The target is a histidine kinase from Brevundimonas.

Target sequence: MAGSDLTRLVEAIADLRPPATDGEAIADLRRTLTALPQAQKATVRAVLGRVEGAASGPLHVHGGLSALLAADRYGLGFERLARAEDGLKQAAGGARVLMDLAGVTAWWGRLLATPDVRVIGALPDDAARLPQALMIGRTRPEPTGDDRTFWVTDSPMPEPRLVEVLGLNGLAAAPLIATGGLKLMMIAGYVQADDGRLDGLPGTLTGVIGAAPTF

Starting binder sequence: MANFSPEEERLAEAIGEDIASAYPLEGIEEAALFLAALLRSSRSPRLREYGEIAERLHEVFEGARRR

Computed backbone of the complex, before any changes:
């Protein structure tokens, strides 16, 4: 059976390169899953997502895209929230909340003022797609070696110029969304809030609001 | 944690029913077995906990297949 061959492979990898942190262990998991045939990947992702959901407790959701993404990934019931402000409150209280990026408000900009609440996940999370929803909570993310960092600015600079300026500072970035005078940029890699490469970037209201692994 | 509380057992069965509505039972049983092996070998306590849950799901799927 393919399961017993895969089990041996997992044991061999674990013996050769024991992870030092949760992030390194997640990176090893992701690399192992990437090696699976495509048909097995879909089933394994479905089981794994539900396992993560069960271990992580209840999920709150704001927005129609987030509801679809949560149902697909986590499968379990989730609490639906009518307003983005409710999601921010639930996250501040310790919940995990998946929220649509698109909308009339830049709710994600509020995270600059609430450093205890961070982006801890993003969906879709495969490398080929841009996220359409962000998961927020009070968990401090650890680097996995294959992460994306979310950076906010109020700069009026056009997005292509922001990408260029970030690139000059050594940060590969893509624009994700702009709402109400705020822009959200997705930076390749795990970038801490105090990373020196963020110094002097355009904007008065700027900062890292969290990071999420690819999967 | 080899033993489920009654609440955890109901959760595992609900997860199994949800997944089985979209995937063949043999495939999700194999996936749960694979994930249990992969995650339980992790040096991360959090991933080992995920592995315990995956093992419980495998037991649910295996029992359902036998019925």
């Amino acid at each position: 059976m393919a399961g017993s061959d895969l089990t041996r492979l997992v044991e061999a990898i674990a013996d050769l390169r024991p992870p030092a942190t949760d992030g390194e262990a997640i990176a090893d998991l992701r690399r192992t899953l990437t090696a699976l045939p495509q048909a097995q990947k879909a089933t394994v992702r479905a089981v794994l997502g539900r396992v993560e959901g069960a271990a992580s407790g209840p999920l709150h959701v704001h927005g129609g895209l987030s509801a679809l993404l949560a149902a697909d990934r986590y499968g379990l019931g989730f609490e639906r929230l009518a307003r983005a402000e409710d999601g921010l409150k639930q996250a501040a209280g310790g919940a995990r909340v998946l929220m649509d990026l698109a909308g009339v408000t830049a709710w994600w900009g509020r995270l600059l003022a609430t450093p205890d609440v961070r982006v801890i996940g993003a969906l879709p999370d495969d490398a080929a797609r841009l996220p359409q929803a962000l998961m927020i909570g009070r968990t401090r993310p650890e680097p996995t070696g294959d992460d994306r960092t979310f950076w906010v600015t109020d700069s009026p600079m056009p997005e292509p110029r922001l990408v260029e300026v970030l690139g000059l500072n050594g940060l590969a970035a893509a624009p994700l969304i702009a709402t109400g005078g705020l822009k959200l940029m997705m930076i390749a890699g795990y970038v801490q809030a105090d990373d020196g490469r963020l110094d002097g970037l355009p904007g008065t209201l700027t900062g890292v609001i969290g990071a999420a692994p690819t999967f | 944690m080899a033993n489920f509380s009654p609440e955890e057992e109901r959760l595992a069965e609900a997860i199994g029913e949800d997944i089985a509505s979209a995937y063949p039972l043999e495939g999700i049983e194999e996936a749960a077995l694979f994930l249990a092996a992969l995650l339980r070998s992790s040096r991360s306590p959090r991933l080992r906990e995920y592995g315990e849950i995956a093992e419980r799901l495998h037991e649910v799927f295996e029992g359902a297949r036998r019925r």

Every structure and outcome here comes from computational prediction, and no binding has been measured.

## Candidate 1: position 34

Problem: The starting binder is the first reference. Its F34, in helix 2, rests against target T32, L33, L36 and V44. What does F to S at position 34 do?

Solution: Predicted affinity decreases, and F34 stays. The binder can no longer be placed on the target with confidence, probably because a small, polar serine cannot cover this largely hydrophobic patch.

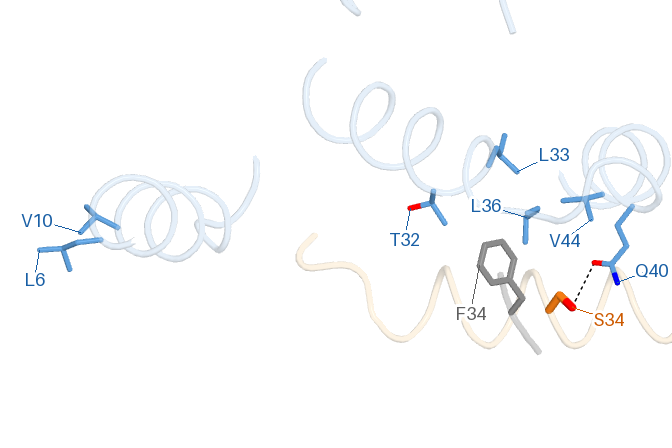
F to S at position 34, with the old side chain in gray, the new one in orange, and target residues including T32, L33, L36 and V44 in blue. Throughout, dashed lines are the polar contacts of just the one model drawn; some don't hold up in repeat predictions, and the text doesn't count them.

## Candidate 2: position 19

Problem: Binder I19, in helix 1, touches target V47 and R50. How does I to L at position 19 fare?

Solution: The candidate is predicted to bind much more tightly and becomes the reference. L19 keeps those contacts and adds target A46. Leucine branches farther from the backbone than isoleucine, which may suit both the binder's helix and the surface opposite.

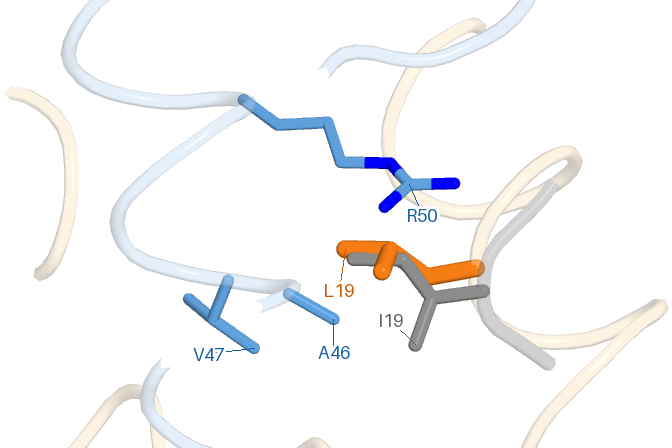
I to L at position 19, beside target A46, V47 and R50.

## Candidate 3: position 47

Problem: In helix 3, binder L47 lies against target A25. What follows from L to M at position 47?

Solution: Predicted affinity increases, so M47 joins the reference. It still touches target A25, but contacts shift elsewhere. Binder F34 and L38 reach target I13, and binder R43 gains a backbone hydrogen bond with target P19, while binder L38 and L39 lose target T32 and L29, respectively. Flexible methionine may let the neighboring helix settle differently.

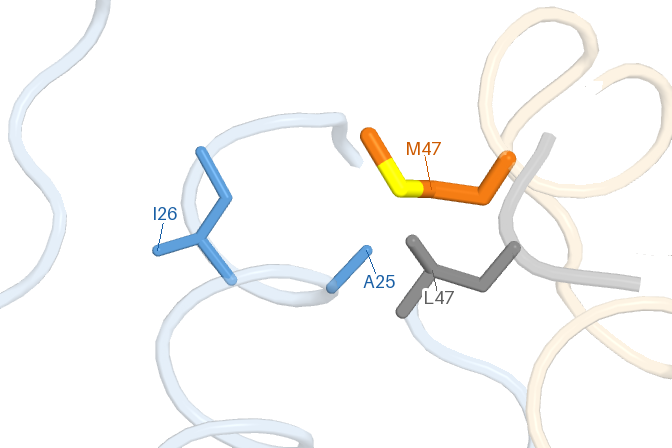
L to M at position 47, with target A25 and I26.

## Candidate 4: position 41

Problem: Binder S41, at the end of helix 2, only grazes target P18. What is the effect of S to R at position 41?

Solution: Predicted affinity is about the same, and the reference stands. R41 lies along target I13, L16 and P18 and hydrogen bonds to the backbone of I13 and L16. The cost of immobilizing a long, charged side chain may offset these gains.

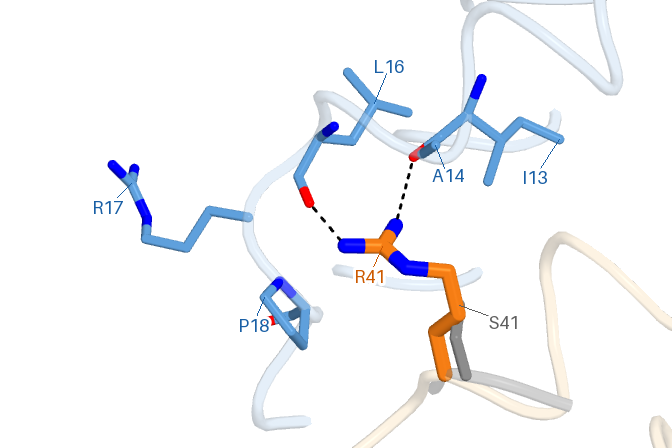
S to R at position 41, near target I13, L16 and P18.

## Candidate 5: position 41

Problem: The reference still has S41, just within reach of target P18. What about S to L at position 41?

Solution: This mutation is predicted to weaken binding greatly and is dropped. L41 also makes only glancing contact with target P18, so the contacts do not explain the loss. Since arginine is tolerated, polarity may matter more here than size.

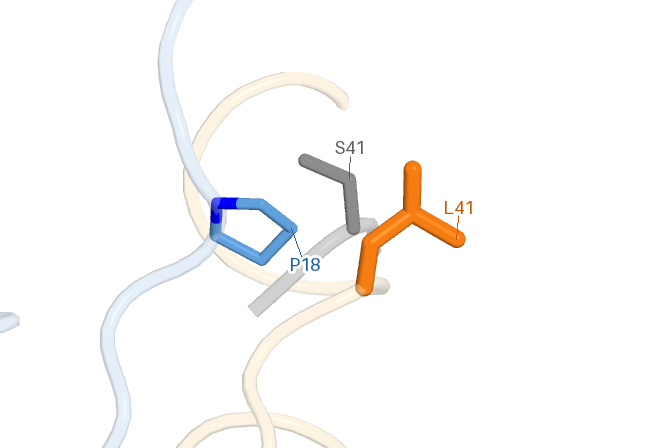
S to L at position 41, next to target P18.

## Candidate 6: position 44

Problem: Binder S44, in the loop between helices 2 and 3, touches target T21 and hydrogen bonds to target D22. How does S to K at position 44 compare?

Solution: Predicted affinity is far lower, so S44 remains. K44 forms a salt bridge with target E142 and touches target D22, but the hydrogen bond is gone. Serine's short hydroxyl side chain probably anchors the loop in a way lysine cannot.

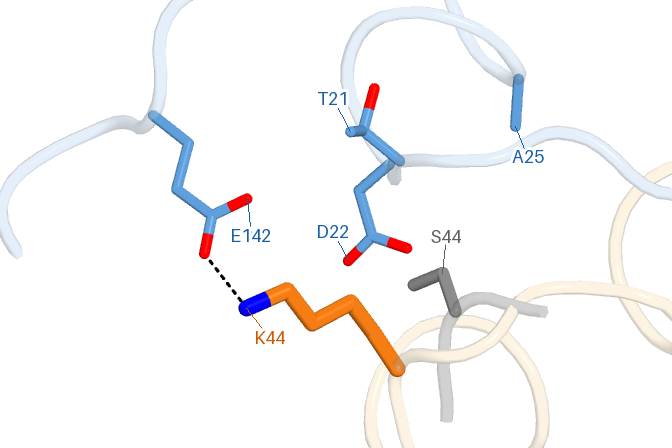
S to K at position 44, with target T21, D22, A25 and E142.

## Candidate 7: position 43

Problem: In the same loop, binder R43 contacts target P18 and A20, and its backbone hydrogen bonds to that of target P19. What does R to M at position 43 do?

Solution: Predicted binding hardly changes, and the reference keeps R43. M43 retains the backbone bond and the contact with target A20, while binder S41 now rests on target P18. This position seems to work mainly through its backbone.

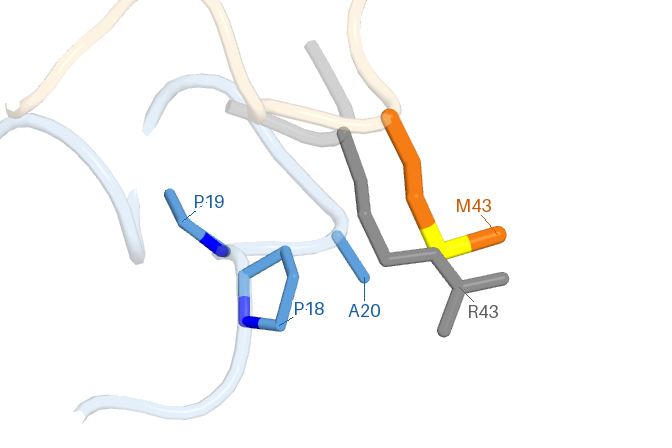
R to M at position 43, alongside target P18, P19 and A20.

## Candidate 8: positions 38 and 43

Problem: Binder L38, in helix 2, touches target I13 and L29, while binder R43 runs along target P18 to A20. What happens with L to M at position 38 and R to K at position 43?

Solution: The pair is computed to be roughly neutral and is not kept. M38 adds target D28, and K43 loses target P18 but holds the backbone bond. Binder E30 gains a hydrogen bond to target S4, and binder L39 regains target L29. Both mutations preserve side chain character, which may explain the tolerance.

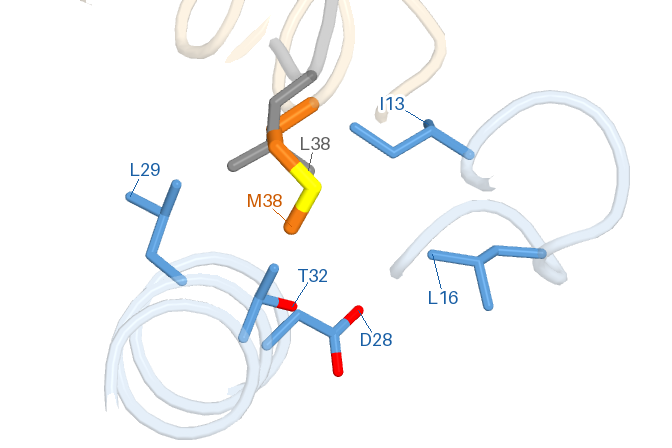
L to M at position 38, among target I13, D28 and L29.

## Candidate 9: positions 30 and 57

Problem: Binder E30, in helix 2, contacts target M1 and L6, and binder L57, in helix 3, skims target V47 and V51. How do E to D at position 30 and L to R at position 57 fare together?

Solution: Predicted affinity decreases sharply, and neither is adopted. No reliable bound arrangement emerges. A charge beside the target's valines could be costly, as could the shorter aspartate, but the effects cannot be separated.

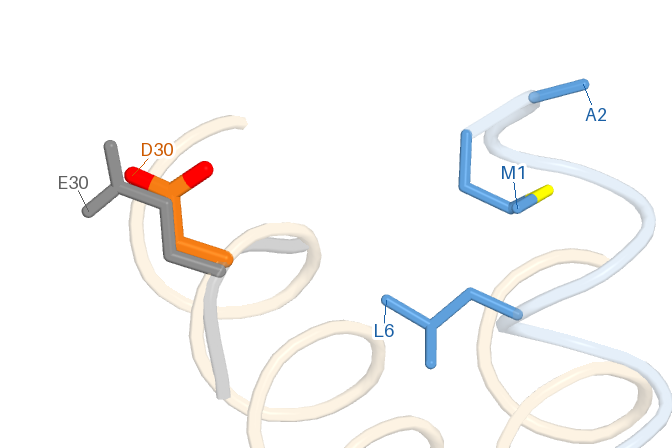
E to D at position 30, near target M1, A2 and L6.

## Candidate 10: positions 30 and 43

Problem: Binder E30 meets target M1 and L6, and binder R43 meets target P18 to A20. What results from E to L at position 30 with R to N at position 43?

Solution: The candidate is predicted to bind much more weakly and is set aside. L30 touches target G3 instead, while N43 keeps target A20 and the backbone bond to target P19. The earlier tolerance at position 43 casts suspicion on losing the polar glutamate, although asparagine may contribute.

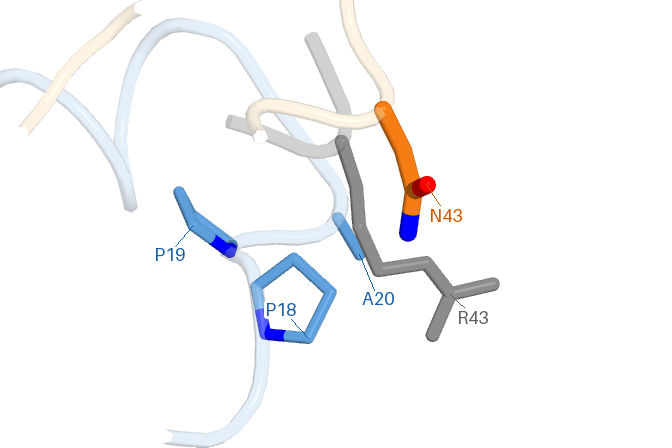
R to N at position 43, beside target P18, P19 and A20.

## Candidate 11: position 46

Problem: Binder R46, in helix 3, forms a salt bridge with target D22. What is the effect of R to H at position 46?

Solution: The mutation is computed to be unfavorable, so R46 stays. H46 touches target D22 and hydrogen bonds to it, but histidine is mostly uncharged at neutral pH and is probably a poorer partner for aspartate.

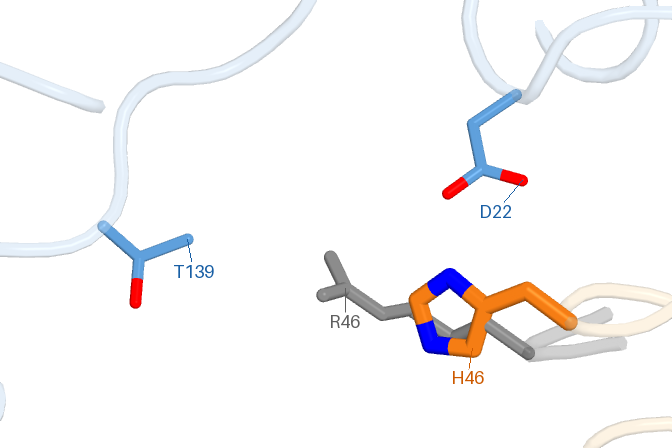
R to H at position 46, with target D22 and T139.

## Candidate 12: position 18

Problem: Binder D18, in helix 1, pairs with target R50 in a salt bridge. What does D to E at position 18 do?

Solution: Predicted affinity is lower, and D18 is retained. E18 makes the same salt bridge, so the contacts offer no explanation. Its longer side chain may be costlier to hold in place.

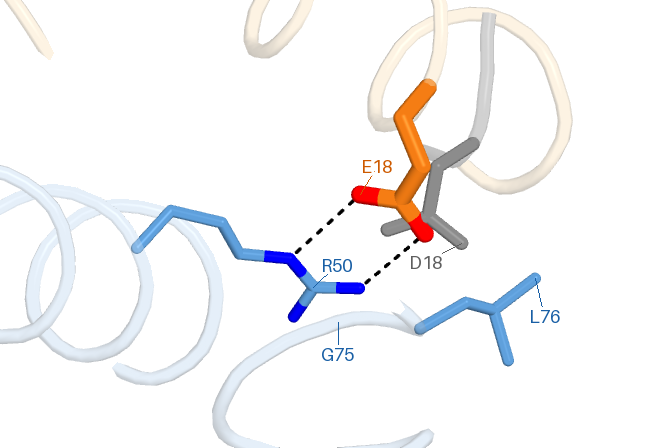
D to E at position 18, near target R50, G75 and L76.

## Candidate 13: positions 19 and 35

Problem: Binder L19 sits against target A46, V47 and R50, and binder L35, in helix 2, against target L29, V44, V47 and L48. What follows from L to F at position 19 and L to F at position 35?

Solution: Together they are predicted to weaken binding severely, so both leucines stay. The binder's placement becomes uncertain. The rings may overcrowd the region around target V47, though either or both could be responsible.

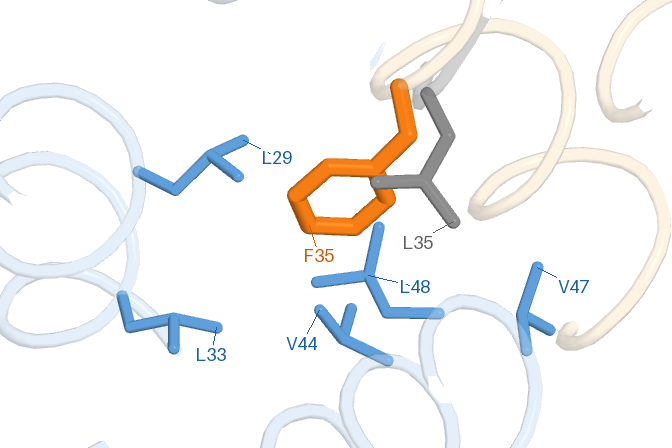
L to F at position 35, among target L29, V44, V47 and L48.

## Candidate 14: positions 11 and 46

Problem: Binder L11, in helix 1, brushes target A54, and binder R46 has its salt bridge to target D22. How do L to F at position 11 and R to S at position 46 fare?

Solution: Predicted affinity is much lower, leaving the reference unchanged. F11 rests on target A54, and S46 hydrogen bonds to target D22. Losing the salt bridge plausibly hurts, as with histidine, but the phenylalanine's share is unknown.

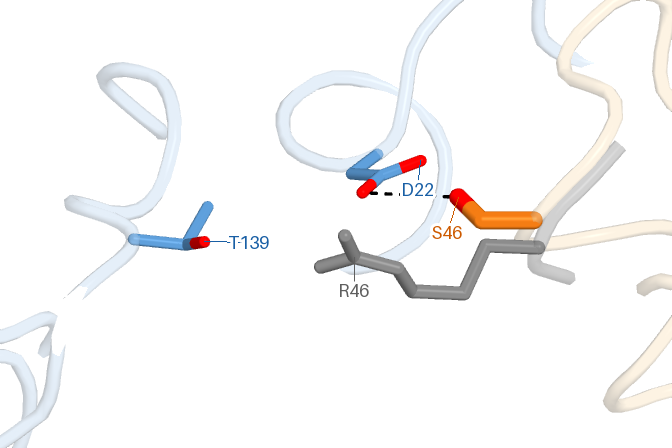
R to S at position 46, with target D22 and T139.

## Candidate 15: positions 12 and 41

Problem: Binder A12, in helix 1, has no consistent contact with the target, and binder S41 lightly touches target P18. What happens with A to L at position 12 and S to R at position 41?

Solution: Predicted affinity increases, and both mutations enter the reference. R41 again contacts target I13 and L16 and hydrogen bonds to their backbone, while L12 makes no lasting target contact. R41 alone is neutral in candidate 4, so L12 makes the difference, at least with R41 present. The contacts do not show why; leucine may stabilize the binder's own fold.

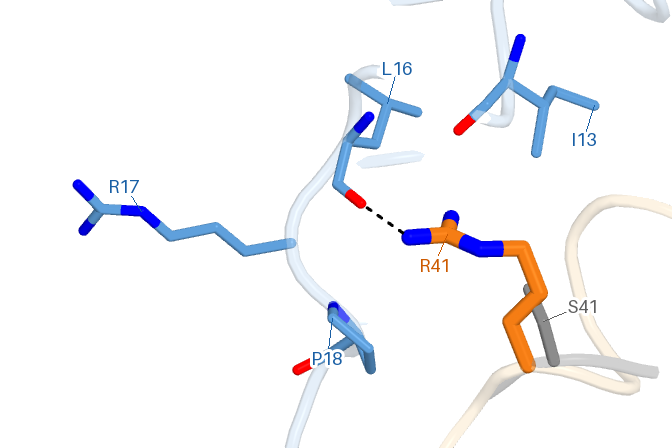
S to R at position 41, beside target I13, L16, R17 and P18.

## Candidate 16: position 30

Problem: In this reference, binder E30 touches target L6. What does E to Q at position 30 do?

Solution: Predicted affinity is essentially unchanged, and E30 stays. Q30 contacts target G3 and L6 and hydrogen bonds to the backbone of G3. A polar side chain of this length seems sufficient, with or without charge.

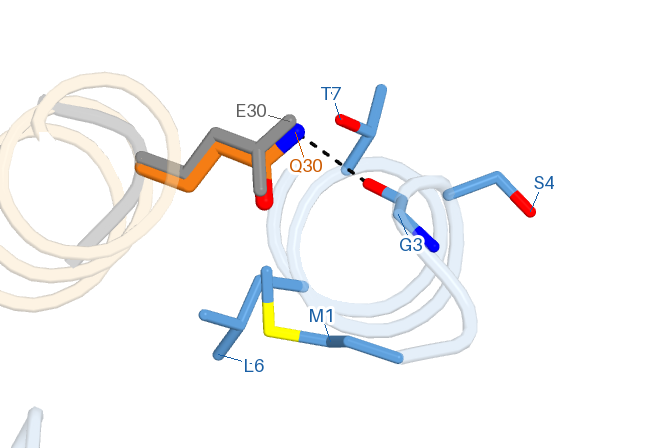
E to Q at position 30, near target G3, S4 and L6.

## The best design and what the predictions favor

Candidate 15 is the best overall. It carries L12, L19, R41 and M47, and is predicted to bind much more tightly than the starting binder, with a confidently modelled interface.

Final binder sequence: MANFSPEEERLLEAIGEDLASAYPLEGIEEAALFLAALLRRSRSPRMREYGEIAERLHEVFEGARRR

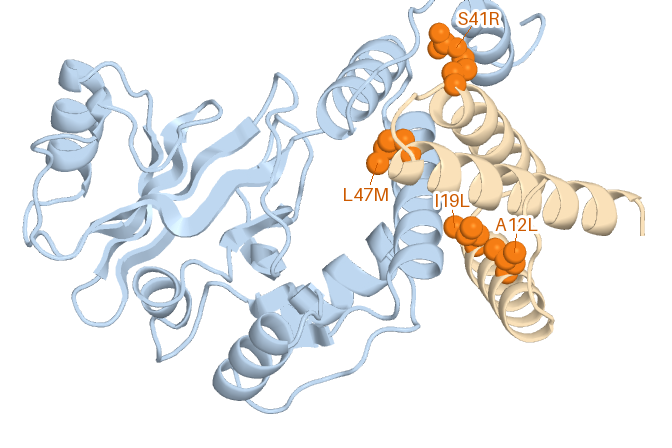
The final complex, with the target in pale blue, the binder in pale orange, and side chains that differ from the start as orange spheres.

The predictions favor a closely fitted hydrophobic center. Binder F34 spans a target patch that includes I13, L29, L33 and V44, with binder L35 and L38 beside it, while binder L19 covers target A46, V47 and R50. Position 34 appears to need a large nonpolar side chain, and leucine is the best residue tried at 19 and 35. Binder Y50 and I53 extend the interface over target V51 and A55, but alternatives there are untested.

Around this center, the predictions favor specific polar partners: binder D18 for target R50, and binder S44 and R46 for target D22. On the binder, they also favor methionine at 47, glutamate or glutamine at 30, and leucine at 12 together with arginine at 41. Position 43 accepts several long side chains.

The changes to avoid, by the same predictions, are serine at 34, leucine at 41, lysine at 44, glutamate at 18 and loss of the positive charge at 46. Phenylalanine at both 19 and 35 is also disfavored, as are the binder pairs D30 with R57 and L30 with N43.